# A Nanobody Against an Acinetobacter Lipoprotein, Swap by Swap

The target is an NF045616 family extracytoplasmic (lipo)protein from Acinetobacter.

Target sequence, numbered from the first residue shown: MKIYFLTILSSFFVLSIGCAQPINHELKIGIKNSDHLCLFTENSKTYLDETNSFLVFISEIQVQGGYIHIYSREYKNRKFPINEKDCIPIPLSAIKFNTPYSINLETNKNFTTDICVNNTENKIKVEYLVAGKLNCS

Starting nanobody, numbered sequentially in the same way: QVKLEESGGGLVQAGRSLRLSCAASEHLDSFKRVGWFRQAPGKERESVAVIYIRSGYLSYADSVKGRFTISRDNAKKTLYLQMNSLKPEDTAVYYCAALSYGSSRFDSWGQGTQVTVSS

Backbone model:
Amino acid sequence: MKIYFLTILSSFFVLSIGCAQPINHELKIGIKNSDHLCLFTENSKTYLDETNSFLVFISEIQVQGGYIHIYSREYKNRKFPINEKDCIPIPLSAIKFNTPYSINLETNKNFTTDICVNNTENKIKVEYLVAGKLNCS
Amino acid sequence: QVKLEESGGGLVQAGRSLRLSCAASEHLDSFKRVGWFRQAPGKERESVAVIYIRSGYLSYADSVKGRFTISRDNAKKTLYLQMNSLKPEDTAVYYCAALSYGSSRFDSWGQGTQVTVSS
Repeated sequence: MKIYFLTILSSFFVLSIGCAQPINHELKIGIKNSDHLCLFTENSKTYLDETNSFLVFISEIQVQGGYIHIYSREYKNRKFPINEKDCIPIPLSAIKFNTPYSINLETNKNFTTDICVNNTENKIKVEYLVAGKLNCS
Repeated sequence: QVKLEESGGGLVQAGRSLRLSCAASEHLDSFKRVGWFRQAPGKERESVAVIYIRSGYLSYADSVKGRFTISRDNAKKTLYLQMNSLKPEDTAVYYCAALSYGSSRFDSWGQGTQVTVSS
């Protein structure tokens, strides 16, 4: 009887956690001056809180599906990068080519996309990774 | 309902140190951000130090960088603010606050603890 009751509580607890997952918004990524990523949202809502700040962070995607954080920069009182002309520039020196990254712009919500960057014949190309893909093509 | 309770405030001489604590009713990893805010008399409330929980990034107001350190003890559900080299301009009510997932603003606040720095 006691074990059965604990099992029921565990099931409800797991279901409750699963229902509270936040929605990720798409982050757009361009190339600026052949040496920077250009991060912008194309979303008219800023989702900023009263600190008027947001964080850009980049994580290297591991073959086993984990993440290693490799870059972080906070922006305070900066124009939110809705349009490409207002994008957040991230130097390509912050990442390695042919390596999968999760690129994140965090406000009260998450704007994210997973990418690889390739430099073939002096042309920088961004590959967008589909959900669950852990490596570059 | 999330509850936050600050402690450790008081009167302290300039140049000395003080450590604030904030006991939370929930695990700190359940929040998107946790931090300390302060409000001096006649001024708007301002951010002092914030932890971005997912990334581990530590954010500080420019006026406290190098003097204040935010930290946490997840086992104790406690957030800390170590305040070194205190100045009279640090005098304020200090609030612990948390940003829930899905919220557009910090939605959990403590009652505040007074810090007074004398010359």

The structures and binding effects described here are all computed, not measured.

## CDR1 and CDR2: Arg33 and Tyr52

The first variant makes the swap Arg33 to Tyr in CDR1, and it ranks far lower than the parent sequence, which at this point is the starting nanobody. In the parent, the binder's Arg33 forms a salt bridge with the target's Asp49 and hydrogen-bonds to the backbone of the target's Thr107. With Tyr33 the model no longer settles on a trustworthy placement, so no new contacts can be read. A likely reason is charge: Tyr is neutral and cannot form a salt bridge with Asp49. The parent stays as it was.

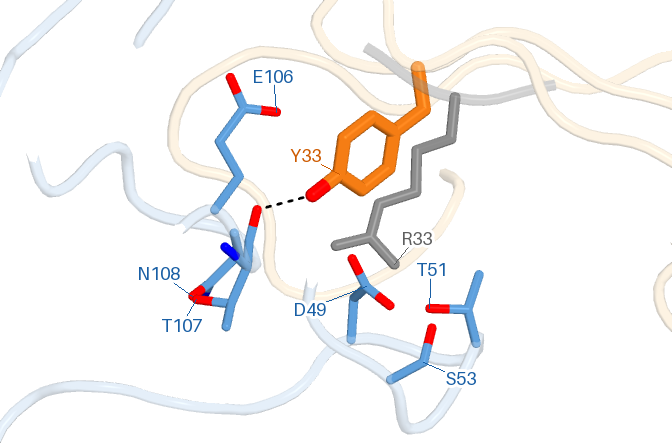
Arg33 to Tyr on the binder, with the old side chain in gray, the new one in orange and target residues including Asp49, Glu106 and Thr107 in blue. The close-ups each come from a single predicted structure, whose polar contacts are dashed; some don't hold up in repeat predictions, and the text doesn't count them.

The next variant, Tyr52 to Lys in CDR2, is far inferior to the same parent by the score. Tyr52 hydrogen-bonds to the target's Ser53 and Glu74 and packs against the target's Leu55 and Glu74. The Lys52 complex has no reliable modelled arrangement. Lys could in principle attract the acidic Glu74, but it has no aromatic ring to lay against Leu55, and that loss may matter more. The swap is not kept.

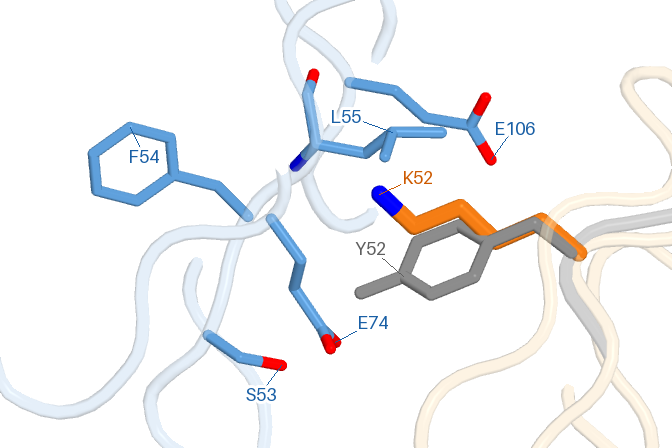
Tyr52 to Lys, laid onto the earlier design's pose, near the target's Ser53, Leu55 and Glu74.

## CDR3 and CDR2: Arg105 and Tyr57

Arg105 to Val, in CDR3, ranks about level with the parent sequence. The binder's Arg105 only grazes the target's Asp49 and Glu50, and Val105 makes an equally light contact with Glu50 alone. A side chain that touches so little probably has little to lose, even when its charge goes. With no gain to carry forward, the parent keeps Arg105.

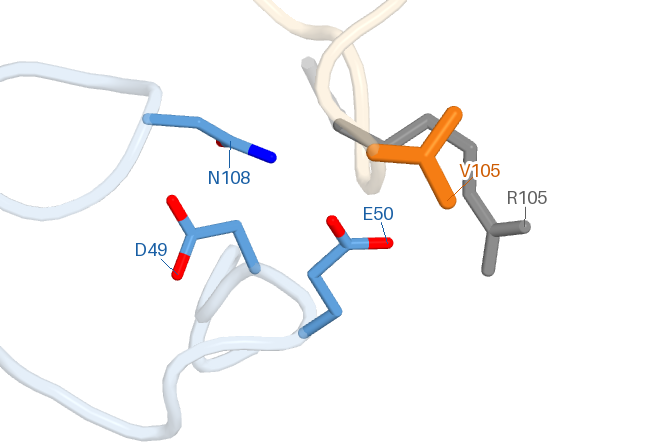
Arg105 to Val, with the target's Asp49, Glu50 and Asn108.

Tyr57 to Ser, in CDR2, underperforms the parent in silico by a clear margin. Tyr57 packs on the target's Leu55, Ser72 and Glu74, a patch beside the one Tyr52 uses. Once Ser is in place, the predicted complex is too uncertain to show what replaces those contacts. Ser is small and has no ring, so the simplest inference is that it cannot cover the same surface. Tyr57 remains.

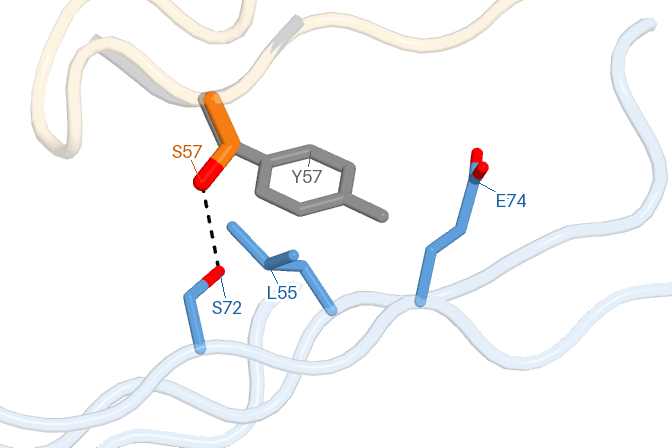
Tyr57 to Ser, with the target's Leu55, Ser72 and Glu74.

A different swap at the CDR3 position, Arg105 to Lys, outperforms the parent sequence in silico and becomes the new parent. Its own contacts do not say why: Lys105 brushes the target's Asp49 and Glu50 just as lightly as Arg105 did. The differences lie elsewhere. The binder's Arg33 adds a salt bridge with the target's Glu106, and the binder's Phe106 now packs on the target's Thr51, while the binder's Lys32 loses its packing on the target's Lys109. These shifts may contribute to the better rank, but the link is uncertain.

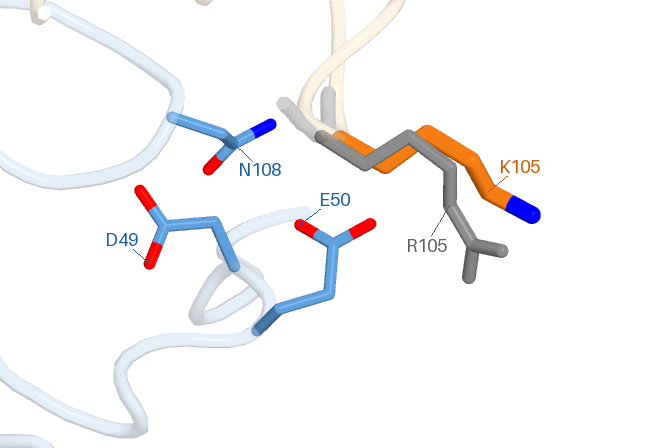
Arg105 to Lys, with the target's Asp49, Glu50 and Asn108.

## CDR2, CDR1 and CDR3: Tyr52, Lys32 and Ser103

Tyr52 to Ser, tried on the Lys105 parent, ranks clearly lower. Here Tyr52 hydrogen-bonds to the target's Ser53 and Glu74 and packs on Leu55, Glu74 and Glu106. Ser52 keeps only a hydrogen bond, now to Glu106. A polar group is still present but the aromatic surface is gone, which fits the result for Lys at this position. Tyr52 stays in the parent.

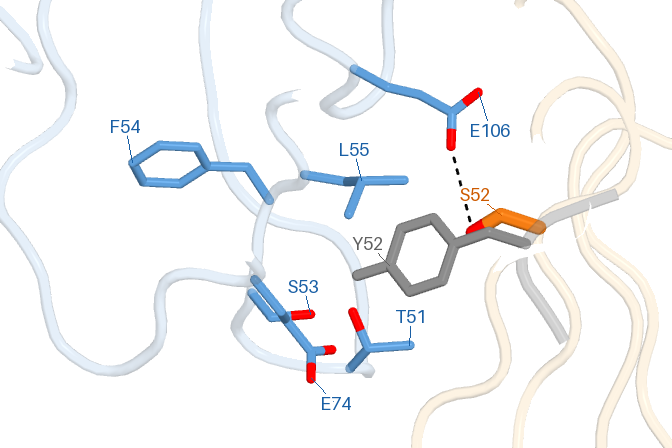
Tyr52 to Ser, with the target's Ser53, Leu55, Glu74 and Glu106.

The next variant pairs Lys32 to Arg in CDR1 with Ser103 to Lys in CDR3, and it comes out roughly even with the parent. Lys32 packs on the target's Glu106 and Asn108 and hydrogen-bonds to Asn110 and to the backbone of Thr107. Arg32 instead forms a salt bridge with Glu106, hydrogen-bonds to the backbone of Asn108, and packs on Asn108 and Lys109. Position 103 touches Asn108 only lightly with either residue, and the binder's Tyr52 loses its packing on Glu74. Gains and losses may simply offset each other, though the pair cannot be split into separate effects. Neither swap is adopted.

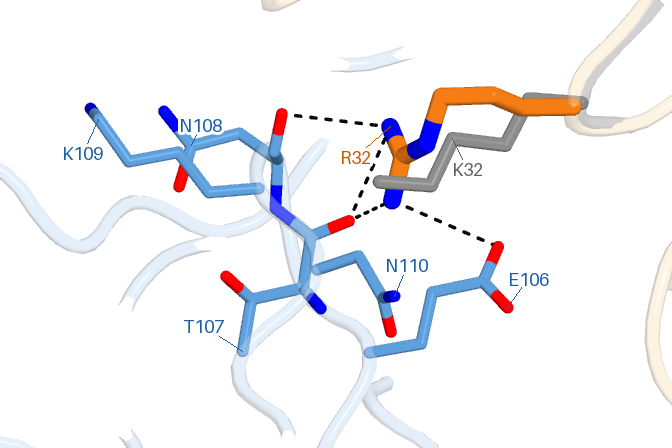
Lys32 to Arg, with the target's Glu106, Asn108, Lys109 and Asn110.

## CDR1 with CDR3 and CDR2: Arg33, Tyr101 and Tyr57

Arg33 to Asn and Tyr101 to Ile, made together, rank far lower than the parent sequence. By now the parent's Arg33 forms salt bridges with the target's Asp49 and Glu106 and hydrogen-bonds to Thr51 and to the backbone of Thr107. Tyr101, in CDR3, packs on the target's Pro22. The double variant gives no dependable pose. Asn is polar but uncharged, so it cannot replace the salt bridges, which may account for part of the drop. How much Ile101 adds is unknown, and both swaps are dropped.

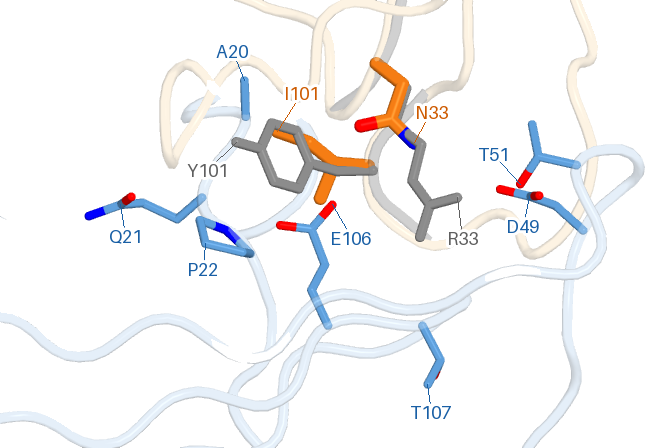
Arg33 to Asn and Tyr101 to Ile, laid onto the earlier design's pose, near the target's Pro22, Asp49 and Glu106.

Arg33 to Tyr returns, this time joined by Tyr57 to Asn, and the pair is far inferior to the parent by the score. The contacts at stake are Arg33's salt bridges and hydrogen bonds, along with Tyr57's packing on the target's Leu55, Ser72 and Glu74. The model offers no firm placement for the new side chains. Tyr33 alone already ranked far lower in the starting nanobody, so the lost positive charge could explain much of this result. What Asn57 does by itself stays open. The parent is unchanged.

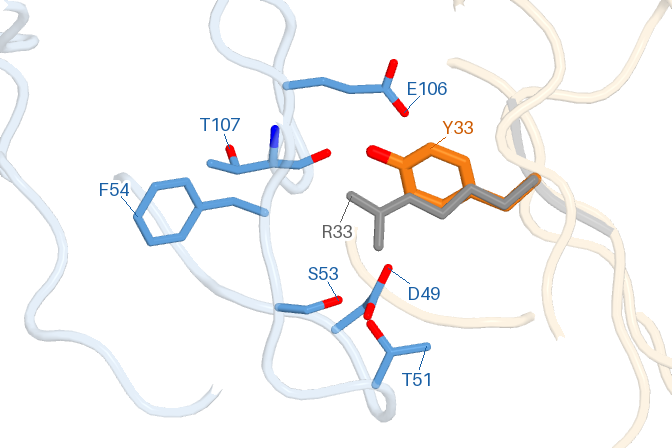
Arg33 to Tyr, from the variant that also carries Tyr57 to Asn, laid onto the earlier design's pose near the target's Asp49, Thr51 and Glu106.

## CDR2 and its neighbors: positions 55 to 59

Tyr57 to Arg, on its own, ranks far below the parent sequence. The same packing on the target's Leu55, Ser72 and Glu74 is at risk, and the predicted interface again loses its definition. Arg brings a positive charge near the acidic Glu74, yet that does not rescue the rank. As with Ser57, the missing aromatic ring is a plausible cause. Tyr57 is retained.

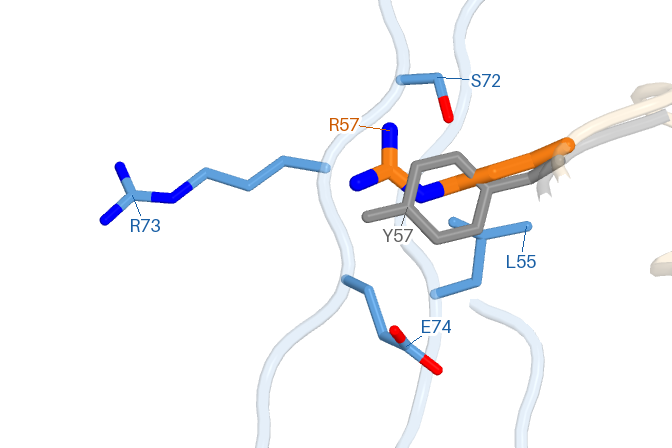
Tyr57 to Arg, with the target's Leu55, Ser72 and Glu74.

Ser59 to Lys in CDR2, combined with Ser103 to Gly in CDR3, heavily underperforms the parent in silico. Ser59 hydrogen-bonds to the target's Glu74, while Ser103 only skims the target's Asn108. Neither replacement can be placed with confidence. Lys is much larger than Ser, and its bulk may not suit position 59, but the two swaps were not separated. Both positions stay Ser.

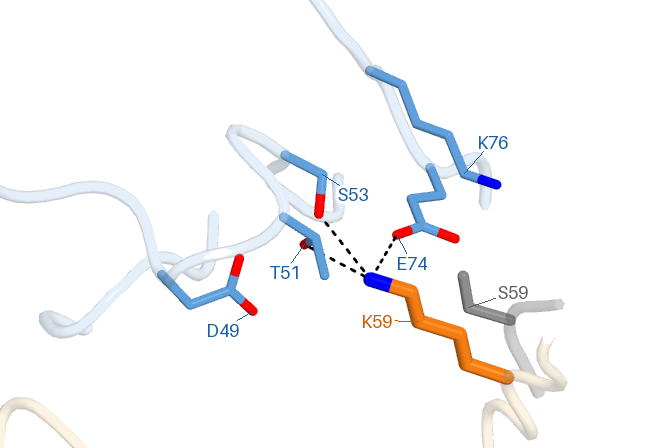
Ser59 to Lys, with the target's Glu74 and Lys76.

Ser55 to Tyr, also in CDR2, is superior to the parent by the score and is carried forward. Ser55 packs on the target's Phe57 alone. Tyr55 keeps that contact and adds packing on the target's Leu55, Asn104 and Glu106. The binder's Arg54 loses its own packing on Phe57 in the process. A large aromatic side chain can cover more of this partly hydrophobic patch than Ser can, which probably outweighs that loss.

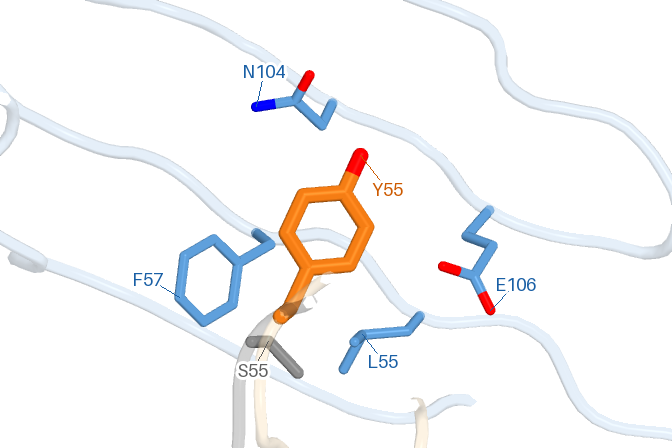
Ser55 to Tyr, with the target's Leu55, Phe57, Asn104 and Glu106.

Gly56 to Asp, next door, ranks higher than the Tyr55 parent and joins the parent sequence. Neither Gly56 nor Asp56 holds a steady contact with the target, and no other contact is seen to change. The contacts therefore leave this improvement unexplained.

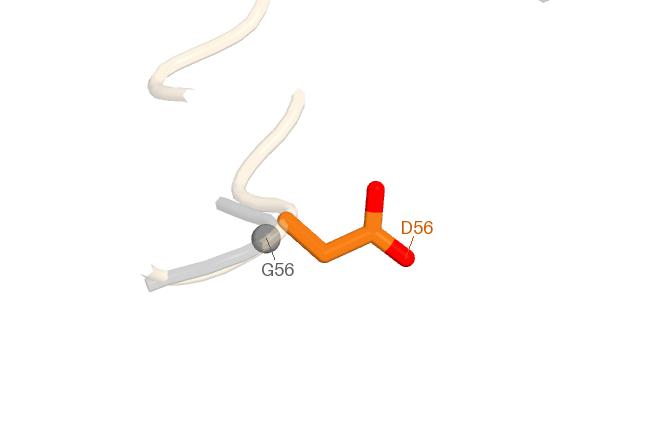
Gly56 to Asp, a position with no target residue close enough to be drawn.

## CDR1 and CDR3 around Asp49

Arg33 to Lys and Leu99 to Arg, introduced together, outperform the parent sequence in silico and become part of it. Lys33 keeps the salt bridge with the target's Asp49 and the hydrogen bond to Thr51, but gives up the salt bridge with Glu106 and the hydrogen bonds to the backbone of Glu106 and Thr107. Leu99, in CDR3, only grazes Asp49. Arg99 forms a salt bridge with it, hydrogen-bonds to the backbone of Thr107 and Asn108, and packs on Asn108.

Other binder residues shift too. Lys32 gains a salt bridge with Glu106 but loses its hydrogen bond to the backbone of Thr107, Val50 packs on Thr51, and Ser104 hydrogen-bonds to the target's Tyr47. Two positive side chains facing the acidic Asp49 may explain the better rank, though neither swap was tested alone.

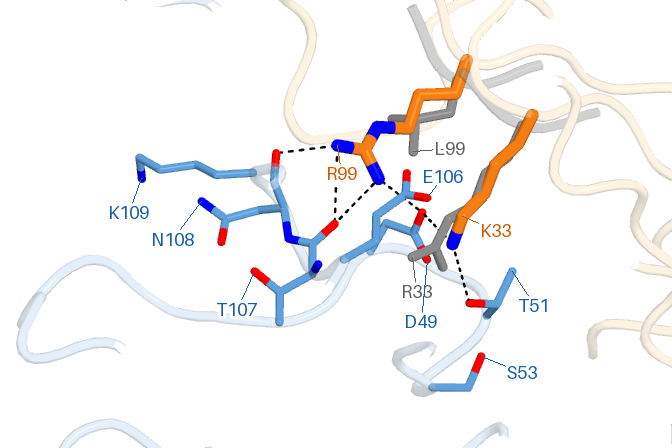
Arg33 to Lys and Leu99 to Arg, with the target's Asp49, Thr51, Glu106, Thr107 and Asn108.

Ser59 to Val in CDR2 and Phe106 to Asn in CDR3, tried as a pair, rank far lower than this parent. Ser59 hydrogen-bonds to the target's Glu74. Phe106 packs on the target's Asp49, Glu50 and Thr51, and its backbone hydrogen-bonds to Glu50. The double variant yields no clear pose. Val's side chain cannot hydrogen-bond and Asn has no aromatic ring, so either swap could be responsible. Neither is kept.

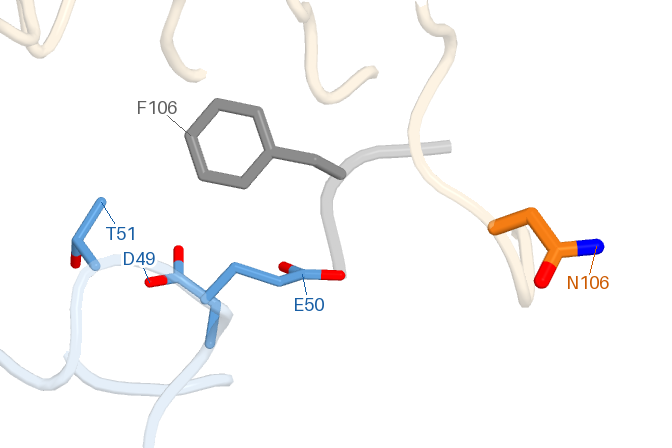
Phe106 to Asn, laid onto the earlier design's pose, with the target's Asp49, Glu50 and Thr51.

## The whole interface

The best design overall carries Arg33 to Lys, Ser55 to Tyr, Gly56 to Asp, Leu99 to Arg and Arg105 to Lys, and it ranks far higher than the starting nanobody in silico.

Final nanobody: QVKLEESGGGLVQAGRSLRLSCAASEHLDSFKKVGWFRQAPGKERESVAVIYIRYDYLSYADSVKGRFTISRDNAKKTLYLQMNSLKPEDTAVYYCAARSYGSSKFDSWGQGTQVTVSS

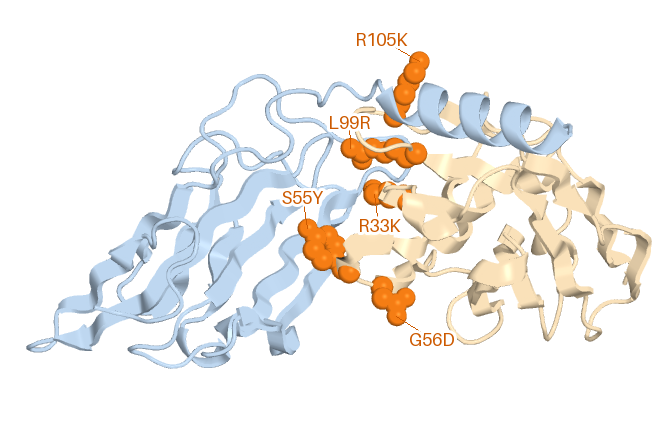
The whole final complex, with the target in pale blue, the binder in pale orange and the side chains that differ from the start as orange spheres.

## What this target wants from a binder

The predictions favor a binder that meets the target's acidic residues with positive charge and its Leu55 and Phe57 patch with aromatic rings. At position 33, Arg and Lys both hold Asp49, whereas neutral Tyr ranks far lower, and Asn does too in a paired variant. Arg99 appears to strengthen the grip on Asp49, although it arrived together with Lys33. At position 32, Lys serves well and Arg looks comparable, with the caveat that Arg was tested alongside another swap.

In CDR2, positions 52 and 57 favor Tyr. Every single replacement tried there, whether small or positively charged, ranks lower, so charge near Glu74 is no substitute for a ring. Tyr is also favored at position 55, where it spreads across Leu55, Phe57 and Asn104.

Other lessons are softer. Keeping Ser59, Tyr101 and Phe106 is the cautious choice, because their replacements appear only in paired variants that rank far lower. Lys105 and Asp56 are favored for reasons the contacts do not reveal. Whether any of these designs binds the real protein remains unknown.